# A minibinder against an acyl-CoA thioesterase

The target is an acyl-CoA thioesterase from Cystobacterineae, a type of enzyme that hydrolyses acyl-CoA to a free acid and coenzyme A.

Target sequence: MGSPTPHALEVSSAVRTRVTFSETDAVGAVHHRCAVVWFERAREAYFRERGVGVASYAARGLYLAVRELTVRYDSFVSYDDELEIRVALTHLGRVALELSYRVDDLTTGALALRGTTTMVAVEARPPSPVPVLGRIRFDRQPFVPLVIPRAALWGED

Starting binder, 63 residues: LRVDAEDGTLVVRDDEGRQIGTAEVEPLSDNRVRVRVYAEDSRYEAEMLAPFVRSFVEAVFNQ

Here is the predicted structure of the unmutated complex.
């Protein structure tokens, strides 16, 4: 499995974390639920670095809801490993986008996980207990130059 | 929430038995696996369903 392309490194964001004891199961070999949290931290960094923080959309009653999540578990991680979670924009539609993620285990040198989140813009308004989907077009222009093929991030081909 | 296996697909249901999402577990080459979670109800996001699906998958695959 190859490395991200140089262009993918330029238009992506990354965060680092160290695997805590609570992030491993009883045998220390399997991470579950952690992919969701790790992807979320990278995603927040991605938007914050580009001036499009979730909080600014939330102040207008708007946010991005995850409609589809994929996770590929490529190798195990262990307690106290250092990970790098890298995220990039890999599809941009009118009301939806796809972020793709790559988790490298810097301690072992292995590719640990890959994943995607497909997200839609939604409006959350009281008194409704659920967000209203699909009514608001996403401003695409700032994102157009950031789109890369998923393979460029994942190091495929 | 409840996760049921149906014809190679996992179905996520609420407490009233309504389908609120689906998941697919695909073995890859070697010992790798891919899990896909899709939210089918506007009250839920895929990330809210994924922990329940992942725990089910882990219980099946960890011997």
């Amino acid at each position: 499995m190859g490395s991200p392309t140089p262009h993918a490194l330029e238009v992506s964001s990354a965060v680092r974390t160290r695997v805590t004891f609570s992030e491993t199961d009883a045998v220390g070999a399997v991470h579950h639920r952690c992919a969701v949290v790790w992807f979320e931290r990278a995603r927040e960094a991605y938007f914050r670095e580009r001036g499009v923080g979730v909080a600014s959309y939330a102040a207008r009653g708007l946010y991005l809801a995850v409609r589809e999540l994929t996770v590929r578990y490529d190798s195990f991680v262990s307690y106290d490993d250092e990970l790098e979670i890298r995220v990039a924009l890999t599809h941009l539609g009118r009301v939806a986008l796809e972020l793709s993620y790559r988790v490298d285990d810097l301690t072992t040198g292995a590719l640990a996980l890959r994943g995607t989140t497909t997200m839609v813009a939604v409006e959350a308004r009281p008194p409704s207990p659920v967000p209203v989907l699909g009514r608001i077009r996403f401003d695409r222009q700032p994102f157009v130059p950031l789109v890369i093929p998923r393979a460029a991030l994942w190091g495929e081909d | 929430l409840r996760v049921d296996a149906e014809d190679g697909t996992l179905v996520v249901r609420d407490d009233e038995g309504r389908q609120i999402g689906t998941a697919e577990v695909e073995p890859l080459s070697d010992n790798r696996v891919r899990v896909r979670v899709y939210a089918e109800d506007s009250r839920y996001e895929a990330e809210m369903l994924a922990p329940f699906v992942r725990s089910f998958v882990e219980a099946v695959f960890n011997q």

The site includes a target strand running from Tyr63 to Tyr73, the following loop with Asp74 and Phe76, and a nearby helix bearing His32, Arg33, Val36 and Arg43. All structures and effects on binding here come from computation, not experiment. Each round alters the working design, the best so far. The starting binder has no reliable docked position.

## The binder's fourth strand and helix

Round 1 makes R36S in the binder's fourth strand and R54M in its helix; neither arginine has contacts we can assign. Per the model, the pair probably lowers affinity. The variant is also unplaced, so there is no interface to explain why.

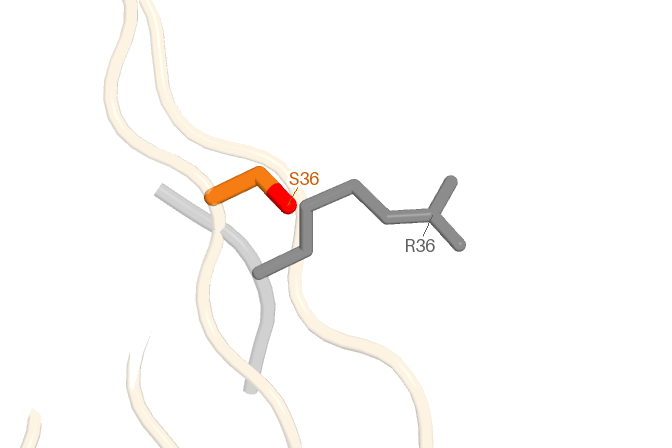
R36S, with the old binder overlaid on the new pose and no target residue near enough to draw; close-ups show old side chains gray, new ones orange and target residues blue. These views use one predicted model apiece and draw its polar contacts as dashes; the text goes by what most predictions agree on, which may be fewer bonds.

Round 2 combines R32W in that strand, Y44L and E45Y in the following loop, and R54N, again with no known partners. Applied to this binder, the set is predicted to be detrimental. The docking stays uncertain, and no substitution can be singled out.

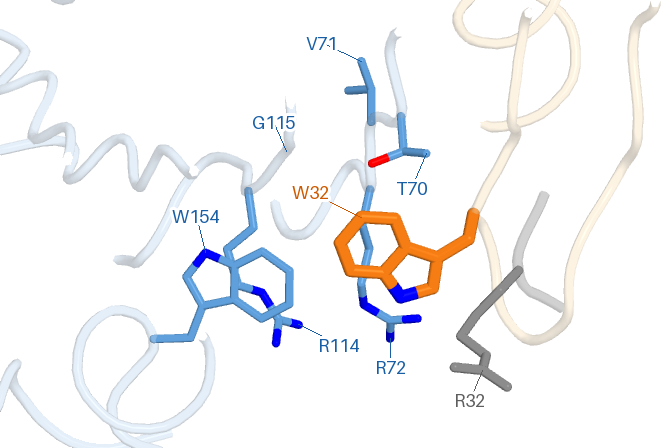
R32W near target Thr70, Val71, Arg72 and Arg114, with the old binder overlaid on the new pose.

Round 3 tries V33K, at another strand position without assignable contacts. Introduce the lysine and you get a predicted decline in binding. No trustworthy complex emerges to suggest a reason.

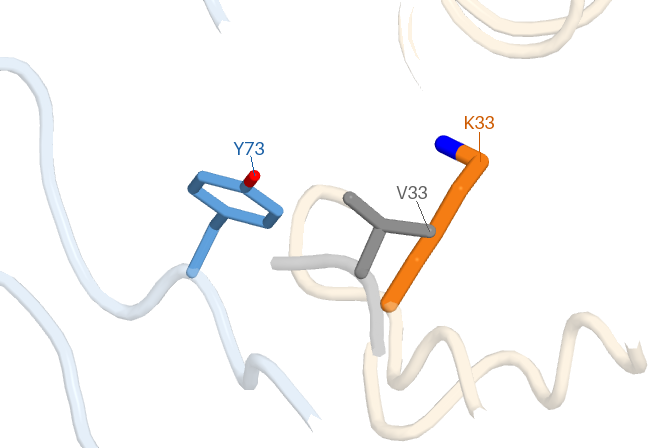
V33K beside target Tyr73.

Round 4 reverses the charge of the next strand residue, likewise unplaced, with R34E. Against the working design, predicted binding is far stronger. The binder now docks convincingly, its strand pairing with the target's, and Glu34 rests on target Thr70 and forms a salt bridge with Arg72. The likely reason is that an attraction to Arg72 replaces a repulsion. R34E is carried forward.

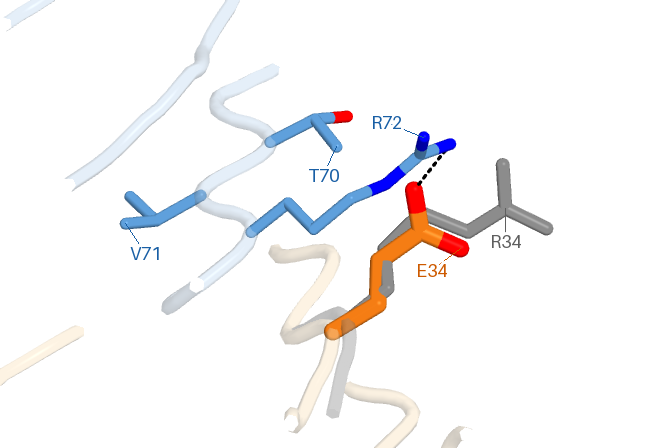
R34E with target Thr70, Val71 and Arg72.

## Along the target strand

Round 5 tests E34W, replacing the glutamate that meets target Thr70 and Arg72. The variant should, by the model, bind far less tightly. The docking becomes unreliable. Tryptophan can stack on arginine, but here that appears to be no substitute for a negative charge.

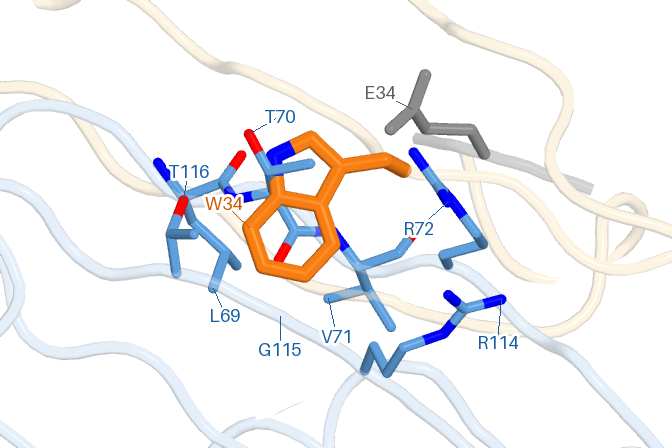
E34W overlaid on the earlier pose, near target Thr70, Arg72 and Arg114.

Round 6 pairs V37I with F52E. Binder Val37 hydrogen-bonds to target Leu69, backbone to backbone, while Phe52 in the helix has no lasting target contact. The binder bearing both is predicted to engage far less tightly, and its position is no longer defined. Perhaps a charge at 52 disturbs the binder's own packing, but the substitutions are not separated.

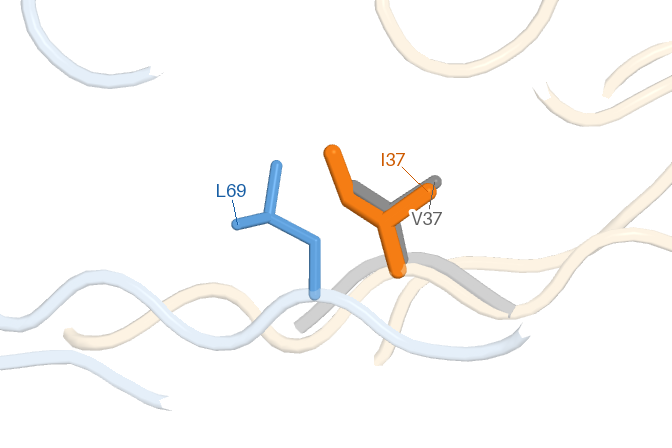
V37I overlaid on the earlier pose, beside target Leu69.

Round 7 makes E34W and R36Y. Binder Glu34 pairs with target Arg72, and binder Arg36 forms a salt bridge with target Glu68 and a hydrogen bond with Thr70. Per the model, affinity probably falls steeply. No dependable complex remains. E34W did that alone, so we learn only that Tyr36 does not rescue it.

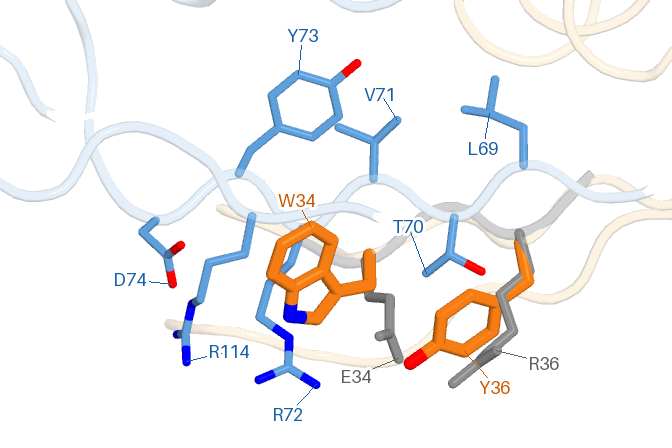
R36Y and E34W overlaid on the earlier pose, along target Leu69 to Asp74.

Round 8 brings V37I, A39S, F61R and Q63A. Binder Val37 and Ala39 pair with the backbone of target Leu69 and Arg67, Ala39 also leaning on Arg67. In the binder's helix, Phe61 lies against target Ala29, Tyr73 and Phe76; terminal Gln63 has no regular partner. The set is predicted to be beneficial and is kept.

The backbone pairing persists, Ile37 adds packing on target Leu69, and Ser39 adds a hydrogen bond to Arg67, which binder Ala46 now touches too. Arg61 stays against the target's aromatic rings and hydrogen-bonds to its Val30 backbone, while Ala63 remains free. Any of these contacts may help. Since V37I is tolerated here, F52E becomes the likelier culprit in round 6.

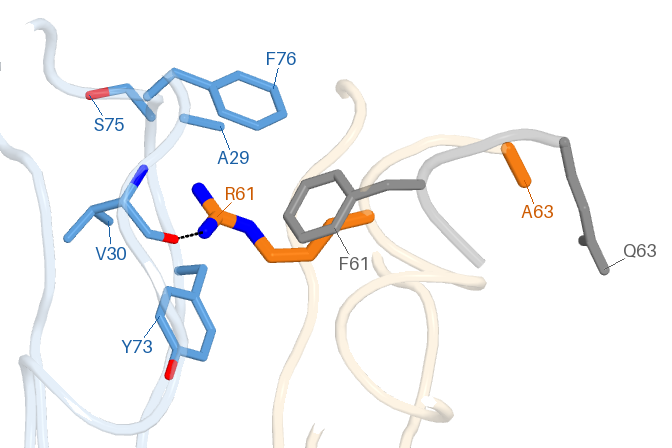
F61R and Q63A, with target Ala29, Val30, Tyr73 and Phe76.

Round 9 makes V33I and I37N. Binder Val33 pairs with the backbone of target Tyr73, and Ile37 both pairs with and packs against Leu69. Introduce these and you get a large predicted decline, with no settled docking. Asparagine is a poor strand former and a polar neighbour for leucine, which makes it suspect, though Ile33 may contribute.

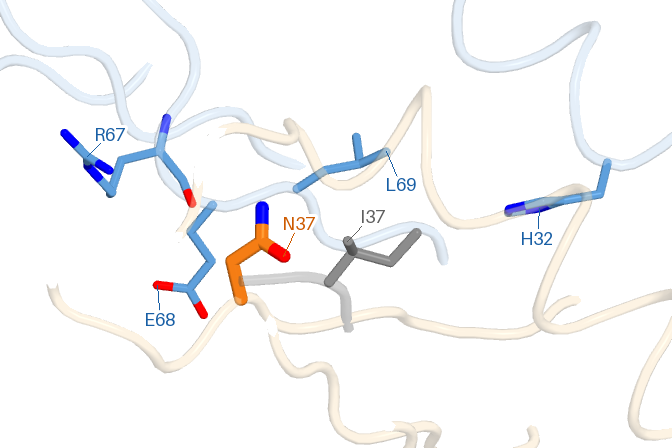
I37N overlaid on the earlier pose, near target His32 and Arg67 to Leu69.

## The helical contact and the neighbouring strand

Round 10 combines Y38I and R54W. Binder Tyr38 lies on target Arg67 and Glu68; binder Arg54 hydrogen-bonds to target His31 but sits near the like charge of Arg33. Against the working design, predicted binding is stronger, and both are carried forward. Ile38 touches only Glu68, while Trp54 covers target His32, Arg33 and Val36. Relief of the repulsion and a strand-favoring isoleucine could each help, although binder residues 34, 35 and 37 lose some packing.

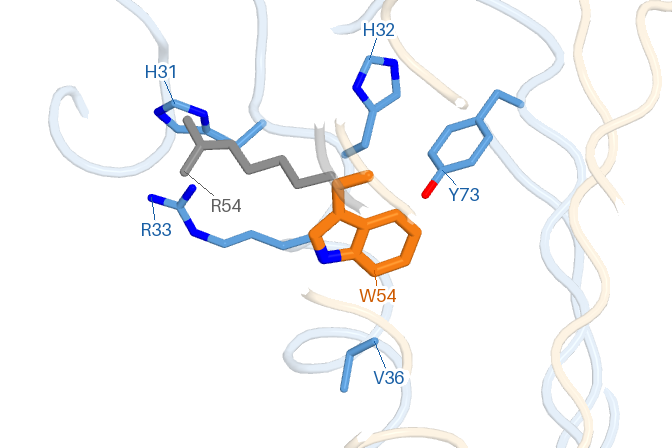
R54W with target His31, His32, Arg33 and Val36.

Round 11 makes R32V, I38H, A50L and R61F. Binder Arg32 forms a salt bridge with target Asp74, despite lying near Arg72 and Arg114. Binder Ile38 touches target Glu68, Ala50 grazes Leu69, and Arg61 meets His32, Tyr73 and Phe76. The model expects this variant to bind less tightly.

Val32 touches target Arg72 and Asp74 without the salt bridge, His38 shifts to Arg67, Leu50 meets His32, and Phe61 keeps only Tyr73. Binder Trp54 also leaves target Arg33 and Val36. These losses plausibly add up, but the blame cannot be divided.

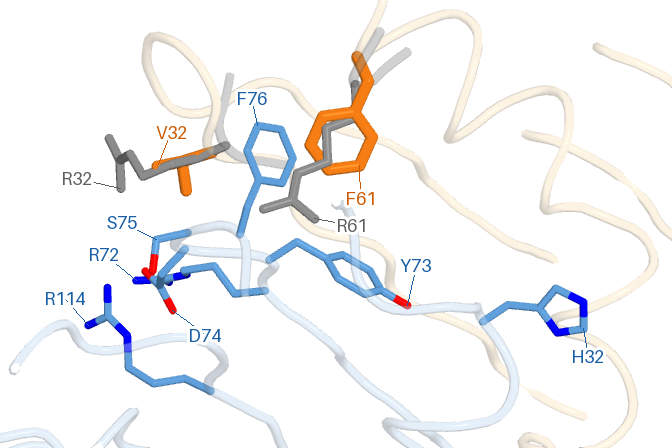
R32V and R61F with target His32, Arg72, Tyr73, Asp74 and Phe76.

Round 12 tests I38G, removing the side chain that rests on target Glu68. The binder bearing it is predicted to engage far less tightly, and it loses its defined position. Tyrosine, isoleucine and histidine all allowed docking, so glycine's flexibility probably undermines the pairing strand, beyond the lost contact.

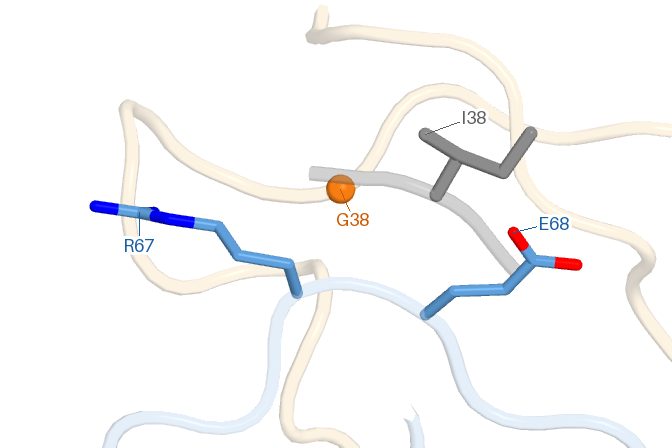
I38G overlaid on the earlier pose, beside target Arg67 and Glu68.

Round 13 makes R36L and S42E. Binder Arg36 lies across target Thr70 and forms a salt bridge with Glu68; loop residue Ser42 only brushes target Arg67, Val130 and Pro131. Per the model, affinity probably drops sharply. Leu36 retains only Thr70, and Glu42 reaches target Leu133. The bridge from binder Glu34 to target Arg72 also disappears, so weakened charge pairing along the strand is a reasonable, unisolated explanation.

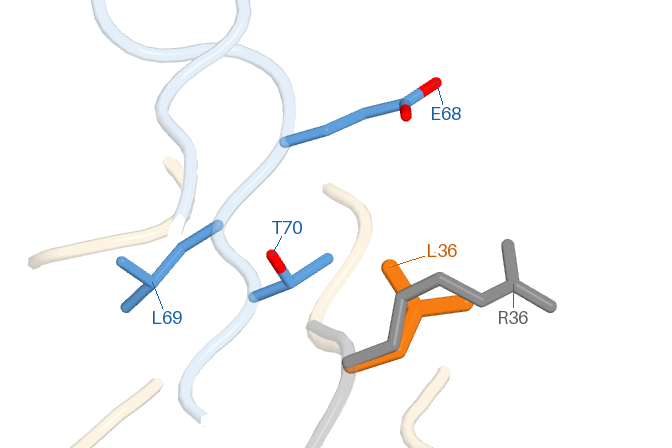
R36L with target Glu68, Leu69 and Thr70.

Round 14 changes the helix with A50L and W54Q. Binder Ala50 hardly reaches target Leu69, while Trp54 covers His32, Arg33 and Val36. Applied together, the substitutions are predicted to be beneficial, and both are kept.

Leu50 now fills the space against target Arg33, Val36 and Leu69, and Gln54 hydrogen-bonds to the Arg33 backbone. Binder Asn31, Val35 and Glu47 gain packing on target Phe76, Val71 and Leu69, respectively. Leu50 sat differently beside Trp54 in round 11, so the slimmer glutamine may give it room to reach this hydrophobic patch.

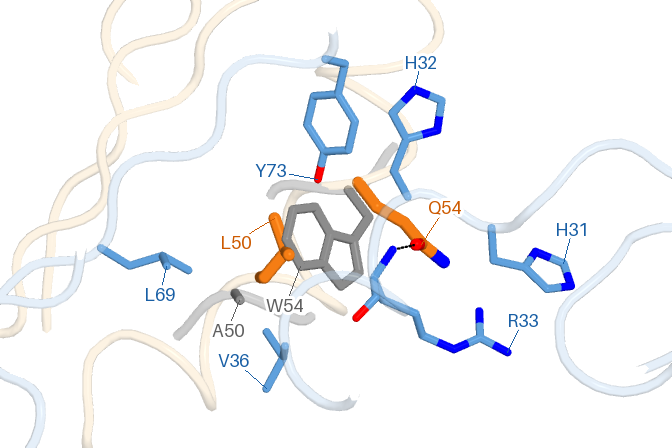
W54Q and A50L with target His32, Arg33, Val36 and Leu69.

## Around target Tyr73 and Val66

Round 15 makes E34Q and R61L. Binder Glu34 has its salt bridge to target Arg72; Arg61 hydrogen-bonds to target His32 and lies on Tyr73 and Phe76. Introduce both and you get a large predicted decline, with no credible docking. Losing the charge at 34 fits the earlier rounds, although Leu61 also gives up hydrogen bonding.

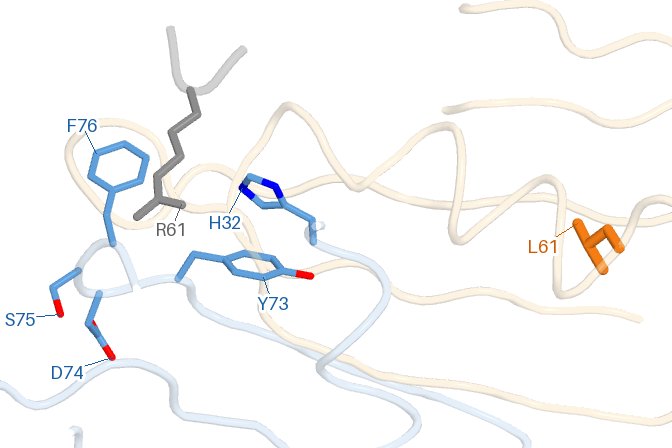
R61L overlaid on the earlier pose, near target His32, Tyr73 and Phe76.

Round 16 combines V35Q and Q54W. Binder Val35 pairs with and packs on target Val71, and Gln54 bonds to the target's Arg33 backbone. Against the working design, predicted binding is far weaker. Gln35 keeps the backbone pairing but turns toward target Tyr73, and Trp54 settles on His32 and Tyr73. Binder residues 31 to 33 lose packing on target Phe76 and Tyr73, suggesting that the newcomers crowd this end of the strand.

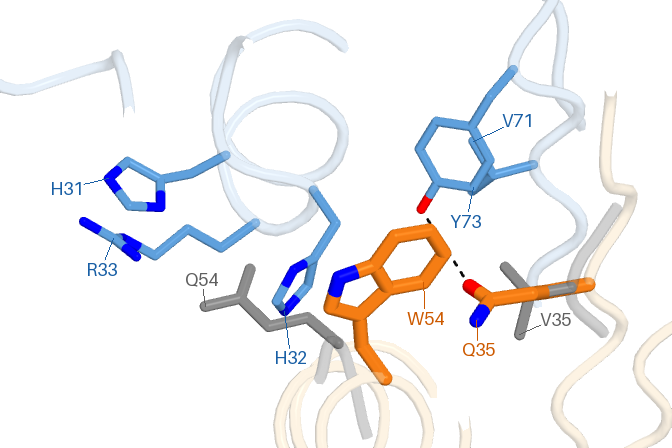
V35Q and Q54W with target His32, Arg33, Val71 and Tyr73.

Round 17 makes S42P, E45P, F52E and Q54W. Binder Ser42 skims target Pro131, and Glu45 lies on Ala65 and Val66, hydrogen-bonding to the latter's backbone. Binder Phe52 has no steady partner, and Gln54 holds target Arg33. The variant is expected to bind less tightly.

Pro42 packs on target Pro131, Pro45 only grazes Val66, and Glu52 finds no partner, though docking survives. Trp54 again meets target Tyr73, and binder residues 31 to 33 lose the same packing. Tryptophan, acceptable beside Ala50, seems to fit poorly beside Leu50.

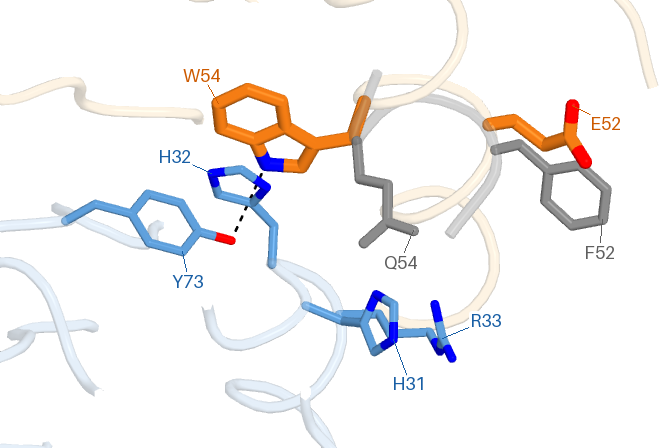
Q54W and F52E, with target His31, His32, Arg33 and Tyr73.

Round 18 puts E45I and A46W where the loop enters the helix. Binder Glu45 and Ala46 both hydrogen-bond to the backbone of target Val66, and Ala46 nestles against Val66, Arg67 and Glu68. The binder bearing them is predicted to engage far less tightly, with no reliable placement. Tryptophan probably cannot fit so close a junction, though the loss of Glu45 may matter too.

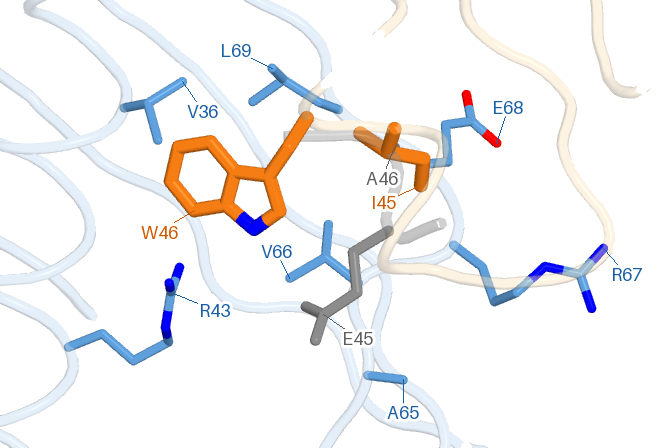
A46W and E45I overlaid on the earlier pose, near target Arg43 and Ala65 to Leu69.

Round 19 pairs V33A with F52E. Binder Val33 pairs with and packs on target Tyr73, while Phe52 stays off the interface. Per the model, affinity probably falls a long way, and the docking becomes uncertain. Alanine offers less packing and favors strands less. Glu52 may share the blame, since every variant carrying it fared worse.

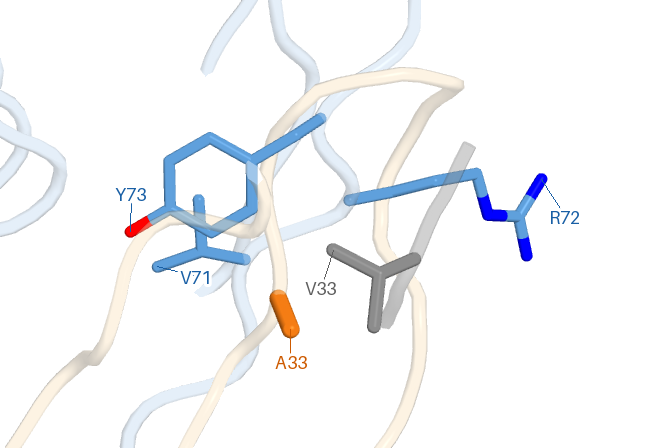
V33A overlaid on the earlier pose, beside target Val71, Arg72 and Tyr73.

## What this target wants

The best design is that of round 14, carrying R34E, V37I, Y38I, A39S, A50L, R54Q, F61R and Q63A. It has a confidently modelled interface and is predicted to bind far better than the start.

Final sequence: LRVDAEDGTLVVRDDEGRQIGTAEVEPLSDNRVEVRIISEDSRYEAEMLLPFVQSFVEAVRNA

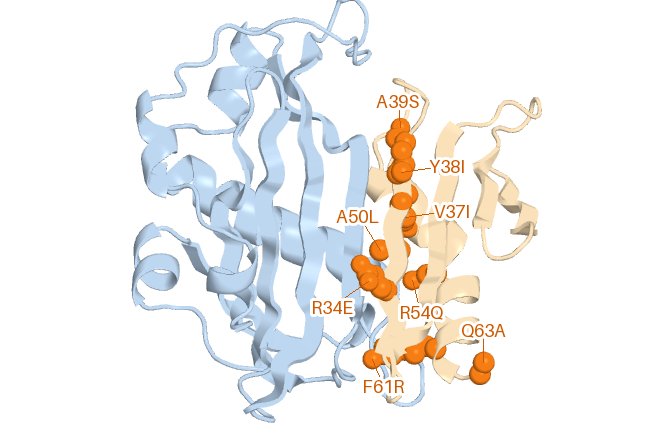
The final complex, with the target pale blue, the binder pale orange and side chains that differ from the start as orange spheres.

The predictions favor a binder that extends the target's sheet, with residues 33, 35, 37 and 39 pairing to target Tyr73, Val71, Leu69 and Arg67. Branched hydrophobic side chains suit binder positions 33, 35, 37 and 38. The clearest preference is glutamate at 34, opposite target Arg72. Arginines at 32 and 36, by target Asp74 and Glu68, also look worth keeping, although the final model shows only packing for Arg36.

In and just before the binder's helix, the predictions favor Glu45 and a small residue at 46 against target Val66, and Glu47 paired with target Arg43. They also favor Leu50 on target Val36 and Leu69, Gln54 reaching the target's Arg33 backbone, and Arg61 against target His32, Tyr73 and Phe76.

The best-supported things to avoid are glycine at 38 and arginine or tryptophan at 34. Evidence from combined substitutions also argues against polar residues at 35 or 37, bulk at 46, glutamate at 52, and tryptophan at 54 alongside Leu50.